Researcher: The target is a bacterial endonuclease.

Target sequence: MPFHVYILRSESTNRFYIGQTQDLEERLVYHNANYSKSLRNRGPWHLVYKQGYSTRVEAVRRERQIKSWKDRDMIERLVRASR

Starting antibody Fv: VH: DVQLQESGPSLVKPSQTLSLTCSVTGDSISSYGWSWIRKFPGNRLEYMGYVRKSGSTYYNPSLKSRISITRDTSKNQYYLDLNSVTTEDTATYYCANLLLAYWGQGTLVTVSA VL: DIVLTQSPATLSVTPGNSVSLSCRASQSVDEELHWYQQKSHESPRLLIKAADDRVSGIPSRFSGSGSGTDFTLSINSVETEDFGMYFCQQRYSQPTTFGGGTKLEIK

Predicted structure:
């Protein structure tokens, strides 16, 4: 499963960030070094959810689906269920 | 303070393997990811690949099966091997941290018969 | 691969004047565009990350802007130590790629 949808939680703000990637380990380092504007200065960010997919299209579709909820409680439930 | 320094031959013959060492001081290489980058004559930069903190690697598809990046945590060094070189592999080679914020000084490697 | 096209290839400027360097991506990289300076016989130096976030220790005369596909590095009141090569770099999508560079030289 080379593609991942992931959710980060900010330790300082408790906000969630939803993304997709081919390299989750590299991506987490990148975000916590403030290389992306949307996460800048709101770290540290911790991985709280991941799901693998065989294609980029599947991962992008799931990313868009989760973002479309615009509902913190739904994201919290997803994160809790994945534990 | 983290410092990186490249070492290896300055001249390699075509068809041979180009082998370089990056010596890291000031922190353990097992705590971070590390990259190789090269700059061709004419100022074109190419990202070659990296080794992750976990020890797994990523290689630029343009280099495919010719490239290997390895590390030796006991020596605090990581390595580049580039197989079957041609004159088109002549470049200045840099080691750097994963995100390219800290770079070594660079080493020019010429591939010539 | 995402292609980054930098223009102009060479920019001649008198110290004290201001310049803008362009980087255009072949597809959107959001704000994940980074700028490097490389002077003769030196390693690249990260100037700006994430389009507009100037790295600690970089003079305030350097600034970045843009999003999506069009990005600009601005240097206000160029100083003699600013001459050299400037590269943009994206890490939005693998493989990581660099622009072809802009050479900033004395007029």
């Amino acid at each position: 499963m080379p593609f991942h949808v992931y959710i980060l939680r900010s330790e300082s703000t408790n906000r969630f960030y939803i993304g997709q990637t081919q390299d989750l380990e590299e991506r987490l380092v990148y975000h916590n070094a403030n290389y992306s504007k949307s996460l800048r200065n709101r770290g540290p960010w911790h991985l709280v959810y991941k799901q693998g997919y065989s294609t980029r299209v599947e991962a992008v579709r799931r990313e868009r689906q989760i973002k479309s909820w615009k509902d913190r409680d739904m994201i919290e439930r997803l994160v809790r269920a994945s534990r | 303070d983290v410092q990186l320094q490249e070492s290896g031959p300055s001249l390699v013959k075509p068809s041979q393997t180009l082998s370089l060492t990056c010596s890291v001081t000031g922190d353990s290489i097992s705590s971070y990811g590390w990259s190789w980058i090269r700059k061709f004559p004419g100022n074109r930069l190419e990202y070659m690949g990296y080794v992750r903190k976990s020890g797994s690697t990523y290689y630029n598809p343009s280099l495919k099966s010719r490239i290997s990046i390895t590390r030796d945590t006991s020596k605090n060094q990581y390595y580049l091997d580039l197989n079957s070189v041609t004159t088109e592999d002549t470049a200045t080679y840099y080691c750097a941290n994963l995100l390219l914020a800290y770079w070594g000084q660079g080493t020019l490697v010429t591939v010539s018969a | 691969d995402i292609v980054l096209t930098q223009s102009p290839a060479t920019l001649s400027v008198t110290p004290g004047n201001s310049v803008s360097l362009s980087c255009r991506a072949s597809q959107s990289v959001d704000e994940e565009l980074h700028w490097y300076q490389q002077k003769s016989h030196e390693s690249p130096r990260l100037l700006i990350k994430a389009a507009d976030d100037r790295v600690s220790g970089i003079p305030s005369r350097f600034s970045g802007s843009g999003s999506g596909t069009d990005f600009t590095l601005s240097i206000n009141s160029v100083e003699t130590e600013d001459f050299g090569m400037y590269f943009c770099q994206q890490r939005y999508s693998q493989p990581t790629t660099f622009g072809g560079g802009t050479k900033l030289e004395i007029k």

Modeller: Every structure and outcome here comes from computational prediction, with nothing measured in a lab.

Researcher: Numbering each chain sequentially, what does light E32V in CDR-L1 do?

Modeller: It is predicted to bind far better and becomes the running best. Valine gives up glutamate's salt bridge to target R27 and hydrogen bond to target Y30, but still rests against Y30. Elsewhere, light H34 loses its hydrogen bond to that tyrosine, while light D53, Y92 and S93 gain polar contacts with target R40, Q20 and Q22, respectively. A compact nonpolar group beside Y30 may let the light chain settle more favorably.

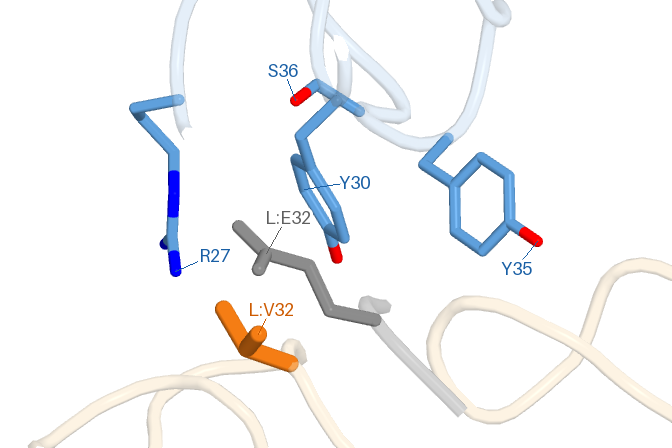
Light E32V near target R27 and Y30, with the old side chain gray, the new one orange and target residues blue. Dashes in these pictures mark polar contacts in a single prediction; some don't hold up in repeat predictions, and the text doesn't count them.

Researcher: What about light D52E in CDR-L2?

Modeller: Predicted binding is about the same, so aspartate stays. Both acids form a salt bridge with target K37, and the extra reach appears to add nothing.

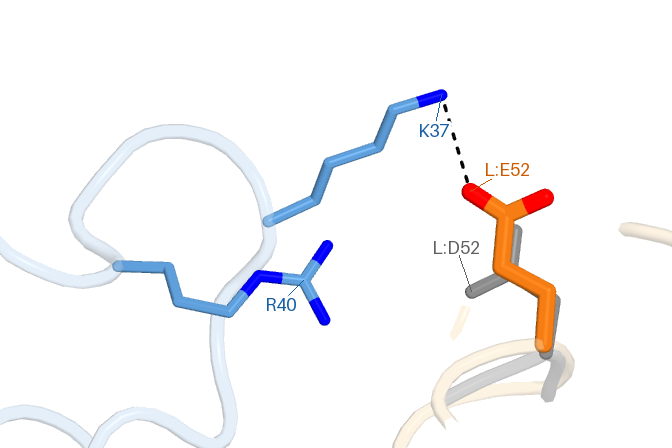
Light D52E beside target K37 and R40.

Researcher: And light R91M+S93D in CDR-L3?

Modeller: The pair is predicted to bind far worse. Methionine keeps the backbone hydrogen bond to target R27 and contact with Y30, but loses arginine's salt bridge and packing with target E26. Aspartate trades serine's hydrogen bonds to target Q22 and R56 for a salt bridge with R56. Losing the E26 pairing is a plausible cause, though the two mutations are not separated.

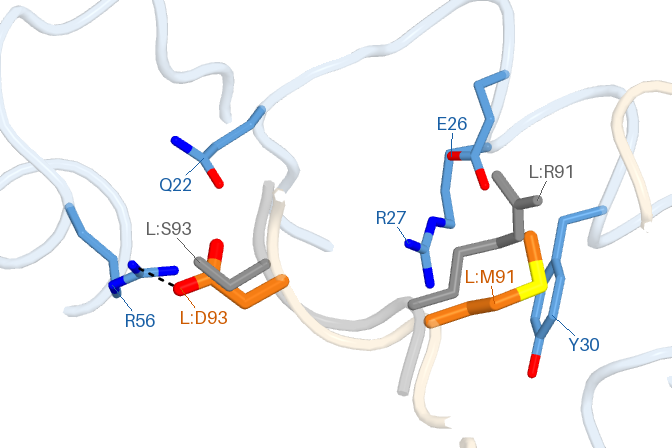
Light R91M+S93D with target Q22, E26, R27, Y30 and R56.

Researcher: How does heavy S56H in CDR-H2 fare?

Modeller: It is predicted to bind worse. Serine only grazes target E25, and histidine finds no lasting partner. Other residues even gain contacts, so the contacts do not explain the decline.

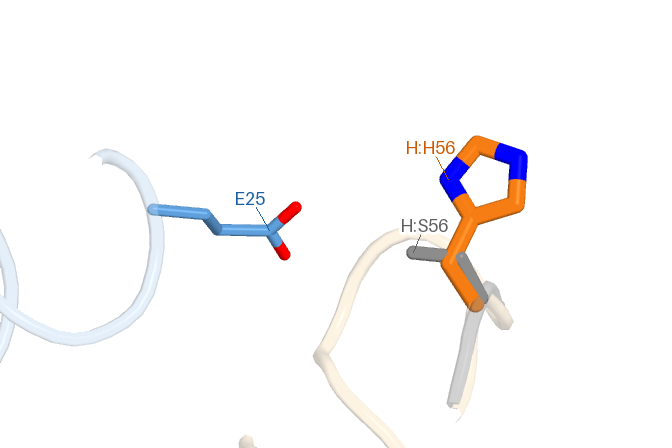
Heavy S56H near target E25.

Researcher: What follows from light Q94N in CDR-L3?

Modeller: The prediction is worse binding. The backbone hydrogen bond to target Q22 survives, but packing against that loop residue disappears. Asparagine carries the same amide on a shorter arm, which probably falls short.

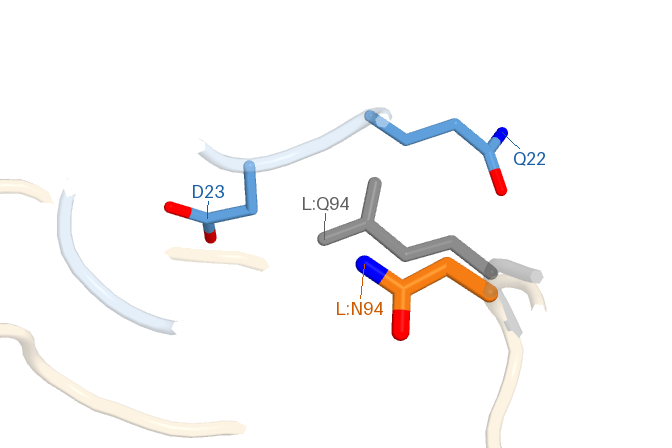
Light Q94N beside target Q22 and D23.

Researcher: Back in CDR-L1, what does light V32G do?

Modeller: Glycine is predicted to bind worse than valine. With no side chain it hardly reaches target Y30, and light Y92 loses its hydrogen bond to target Q20. This suggests that valine supplies useful nonpolar surface, beyond simply replacing an acid.

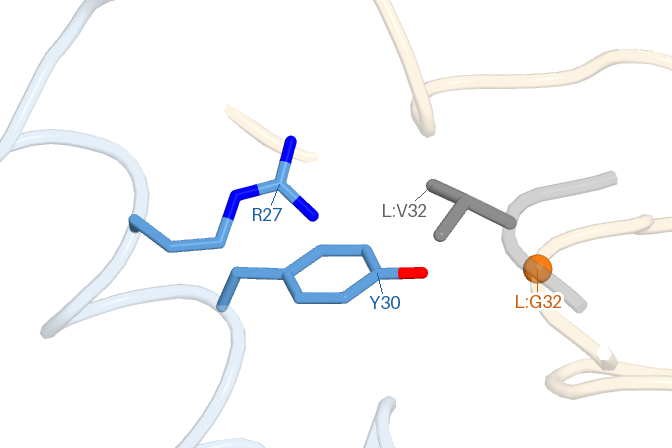
Light V32G near target R27 and Y30.

Researcher: And light R91Y?

Modeller: That design is predicted to bind far worse. It has no reliable modelled pose, so tyrosine's contacts are unknown. Like methionine, it lacks the positive charge that arginine offers target E26, which may account for both results.

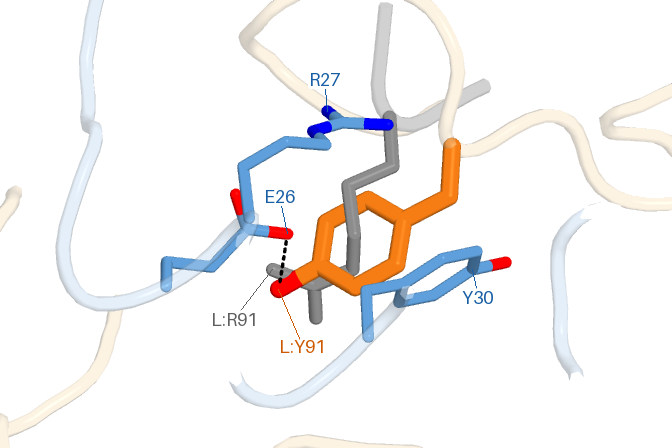
Light R91Y with target E26, R27 and Y30.

Researcher: Turning to CDR-H3, what about heavy L99I?

Modeller: Predicted binding is far worse. Leucine nestles against target V29, Y30 and Y35, whereas isoleucine keeps only the tyrosines. Branching nearer the backbone may spoil the fit against the target helix at V29, despite the same size and similar hydrophobicity.

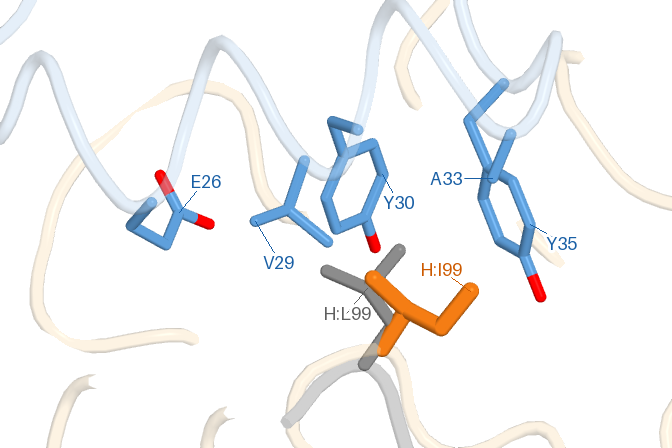
Heavy L99I among target V29, Y30 and Y35.

Researcher: And heavy L99A?

Modeller: It too is predicted to bind far worse, and its placement is too uncertain to assign contacts. A methyl group presumably cannot span the patch that leucine covers. Both size and shape seem to matter here.

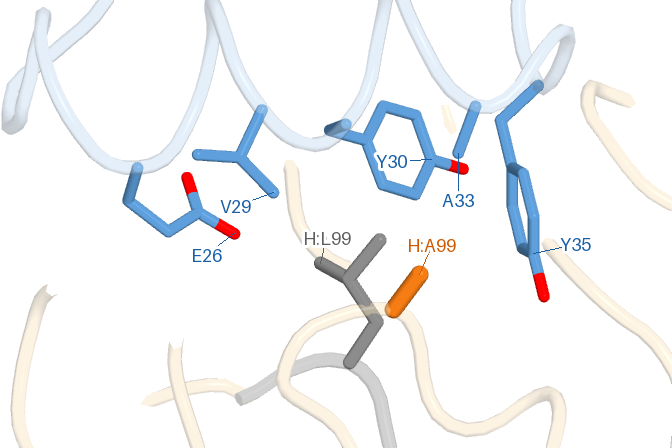
Heavy L99A with target V29, Y30 and Y35.

Researcher: Next door, what does heavy L98N do?

Modeller: The result is far worse predicted binding. Leucine lies against target E26 and V29. Asparagine still touches E26 and hydrogen bonds to it, but loses V29, while light R91 loses its salt bridge to E26. The new hydrogen bond seems a poor exchange for a nonpolar contact and a charge pair.

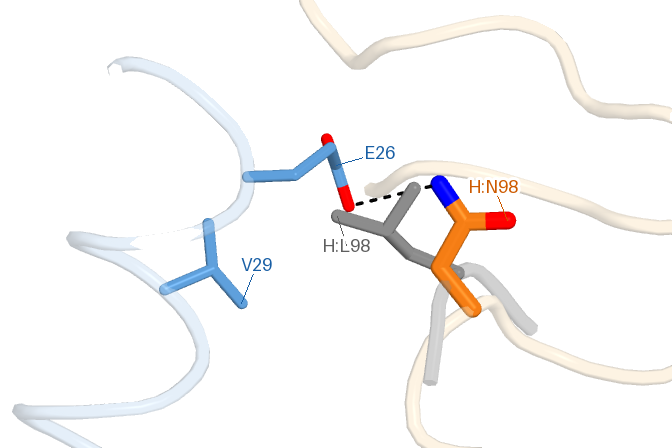
Heavy L98N beside target E26 and V29.

Researcher: What about light K49Y+Y92W, in the framework and CDR-L3?

Modeller: Together they are predicted to bind better, and both join light E32V in the running best. Lysine touches target Y35 and hydrogen bonds to the backbone of target A33. Tyrosine bonds to the backbone of target Y30 instead, and spreads across Y30, A33, Y35 and L39. At light 92, tryptophan exchanges a hydrogen bond to target Q20 for packing against target R56. Heavy N97, A101 and Y102 also gain contact with Y35, although light D52 loses its salt bridge to target K37. Broader aromatic packing probably helps, but neither mutation can be credited alone.

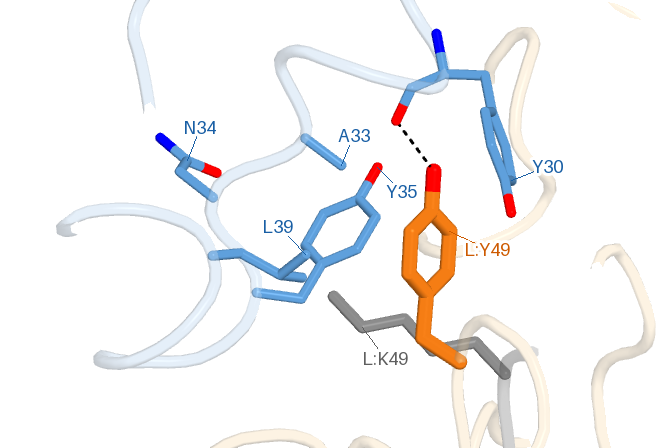
Light K49Y among target Y30, A33, Y35 and L39.

Researcher: How does heavy K53R + light Q94L compare?

Modeller: It is predicted to bind far worse. In CDR-H2, arginine keeps lysine's backbone hydrogen bond to target E25, while leucine keeps glutamine's backbone bond and packing with target Q22. The pose shifts, however, and heavy N97, A101 and Y102 let go of target Y35. This trial alone cannot say which mutation is responsible.

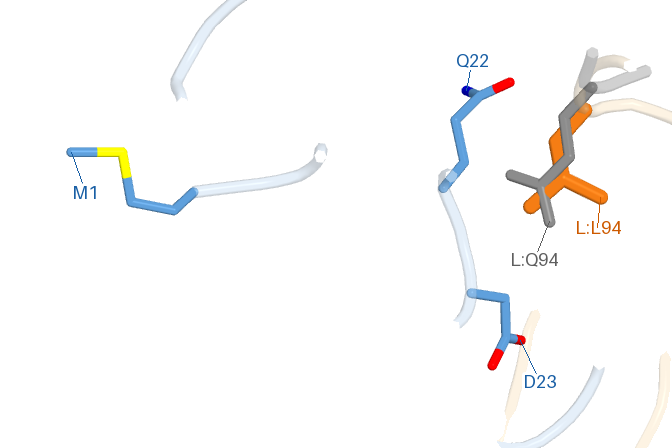
Light Q94L, from the paired mutations, near target M1, Q22 and D23.

Researcher: And light Q94L by itself?

Modeller: Predicted binding is again far worse, so this mutation suffices for a large loss. The contacts with target Q22 persist, but the same heavy chain contacts with target Y35 vanish. Taken with the asparagine result, this suggests that both glutamine's length and its polar tip matter.

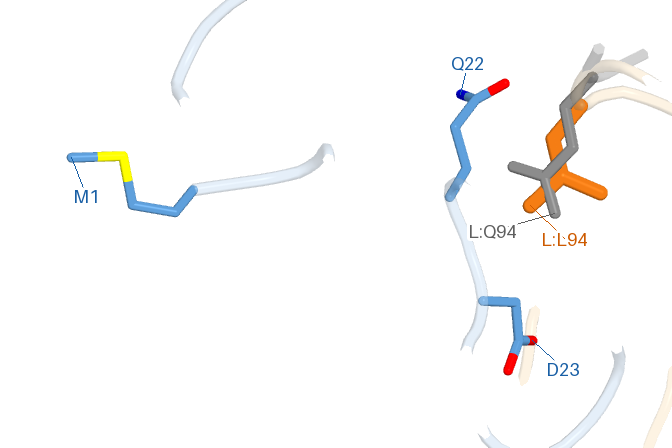
Light Q94L alone, near target M1, Q22 and D23.

Researcher: What happens with light V32E+Y49K?

Modeller: Restoring these starting residues gives a design predicted to bind far worse. Glutamate regains its salt bridge to target R27 and hydrogen bond to Y30, but lysine meets target A33, N34 and Y35 without tyrosine's reach to Y30 and L39. The pose moves, and heavy N97, A101 and Y102 lose Y35. The recovered polar bonds apparently cannot replace that packing, though each mutation's share is unknown.

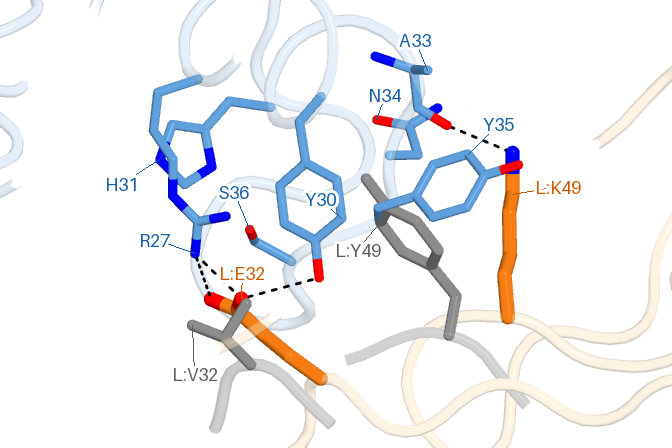
Light V32E+Y49K with target R27, Y30, A33, N34 and Y35.

Researcher: What does light T96S in CDR-L3 do?

Modeller: It is predicted to bind better and is carried into the running best. Neither threonine nor serine holds a steady contact with the target, so the contacts offer no explanation. Removing a methyl group might act indirectly on the loop.

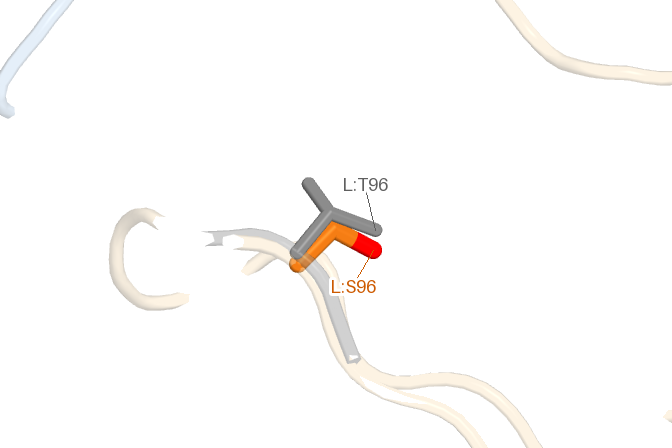
Light T96S, with no target residue close enough to draw.

Researcher: And light S56M in CDR-L2?

Modeller: Predicted binding is essentially unchanged, and serine stays. Both residues make a backbone-to-backbone hydrogen bond with target Y35. Methionine loses serine's side-chain bond to that backbone but touches target S36, while heavy Y102 slips off Y35. These changes may roughly cancel.

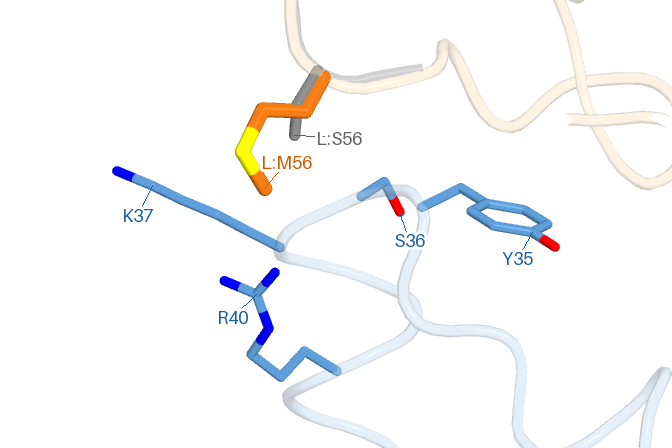
Light S56M near target Y35 and S36.

Researcher: What about heavy Y50N+R52Y in CDR-H2?

Modeller: This combination is predicted to bind far worse. Asparagine loses tyrosine's hydrogen bond to target D23 and packing against E26. At heavy 52, tyrosine still lies against target D23 and E25, but a hydrogen bond replaces arginine's salt bridge to D23. This acidic patch probably favors both reach and positive charge, though either mutation could dominate.

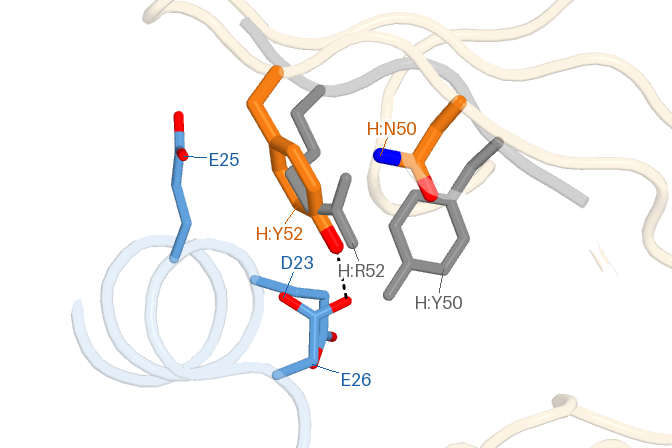
Heavy Y50N+R52Y beside target D23, E25 and E26.

Researcher: Which design is best overall?

Modeller: It is light E32V+K49Y+Y92W+T96S, with the heavy chain unchanged. It is predicted to bind far better than the start, and its interface is modelled with confidence.

Final sequence: VH: DVQLQESGPSLVKPSQTLSLTCSVTGDSISSYGWSWIRKFPGNRLEYMGYVRKSGSTYYNPSLKSRISITRDTSKNQYYLDLNSVTTEDTATYYCANLLLAYWGQGTLVTVSA VL: DIVLTQSPATLSVTPGNSVSLSCRASQSVDEVLHWYQQKSHESPRLLIYAADDRVSGIPSRFSGSGSGTDFTLSINSVETEDFGMYFCQQRWSQPSTFGGGTKLEIK

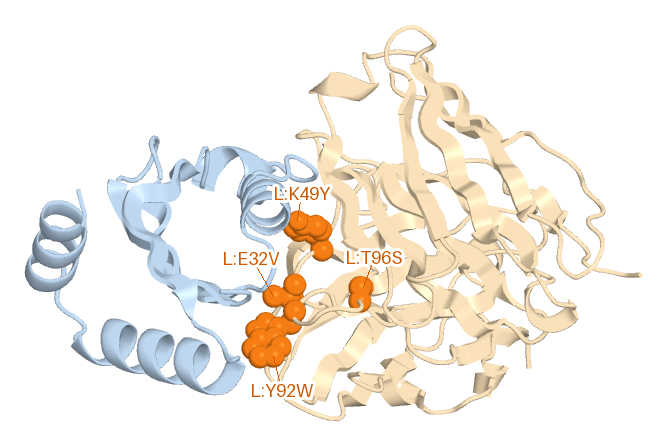
The whole final complex, with the target pale blue, the binder pale orange and side chains that differ from the start as orange spheres.

Researcher: What does this target want from a binder?

Modeller: The predictions favor close nonpolar and aromatic packing around target V29, Y30 and Y35. That means leucines at heavy 98 and 99, valine at light 32, and tyrosine at light 49. The tyrosine's benefit is seen together with tryptophan at light 92, which ends up against target R56 and V60.

For the acidic patch at target D23, E25 and E26, they favor arginine at light 91 and the heavy Y50 and R52 pair. Nearby, glutamine at light 94 suits target Q22, and serine is preferred to threonine at light 96 for reasons the contacts leave open.

Light 52 and 56 tolerate the mutations tried, without gain. The predictions argue against removing the positive charges that face the acids, reshaping or shrinking heavy L99, making heavy L98 polar, putting glutamate or glycine at light 32, and making light Q94 shorter or nonpolar.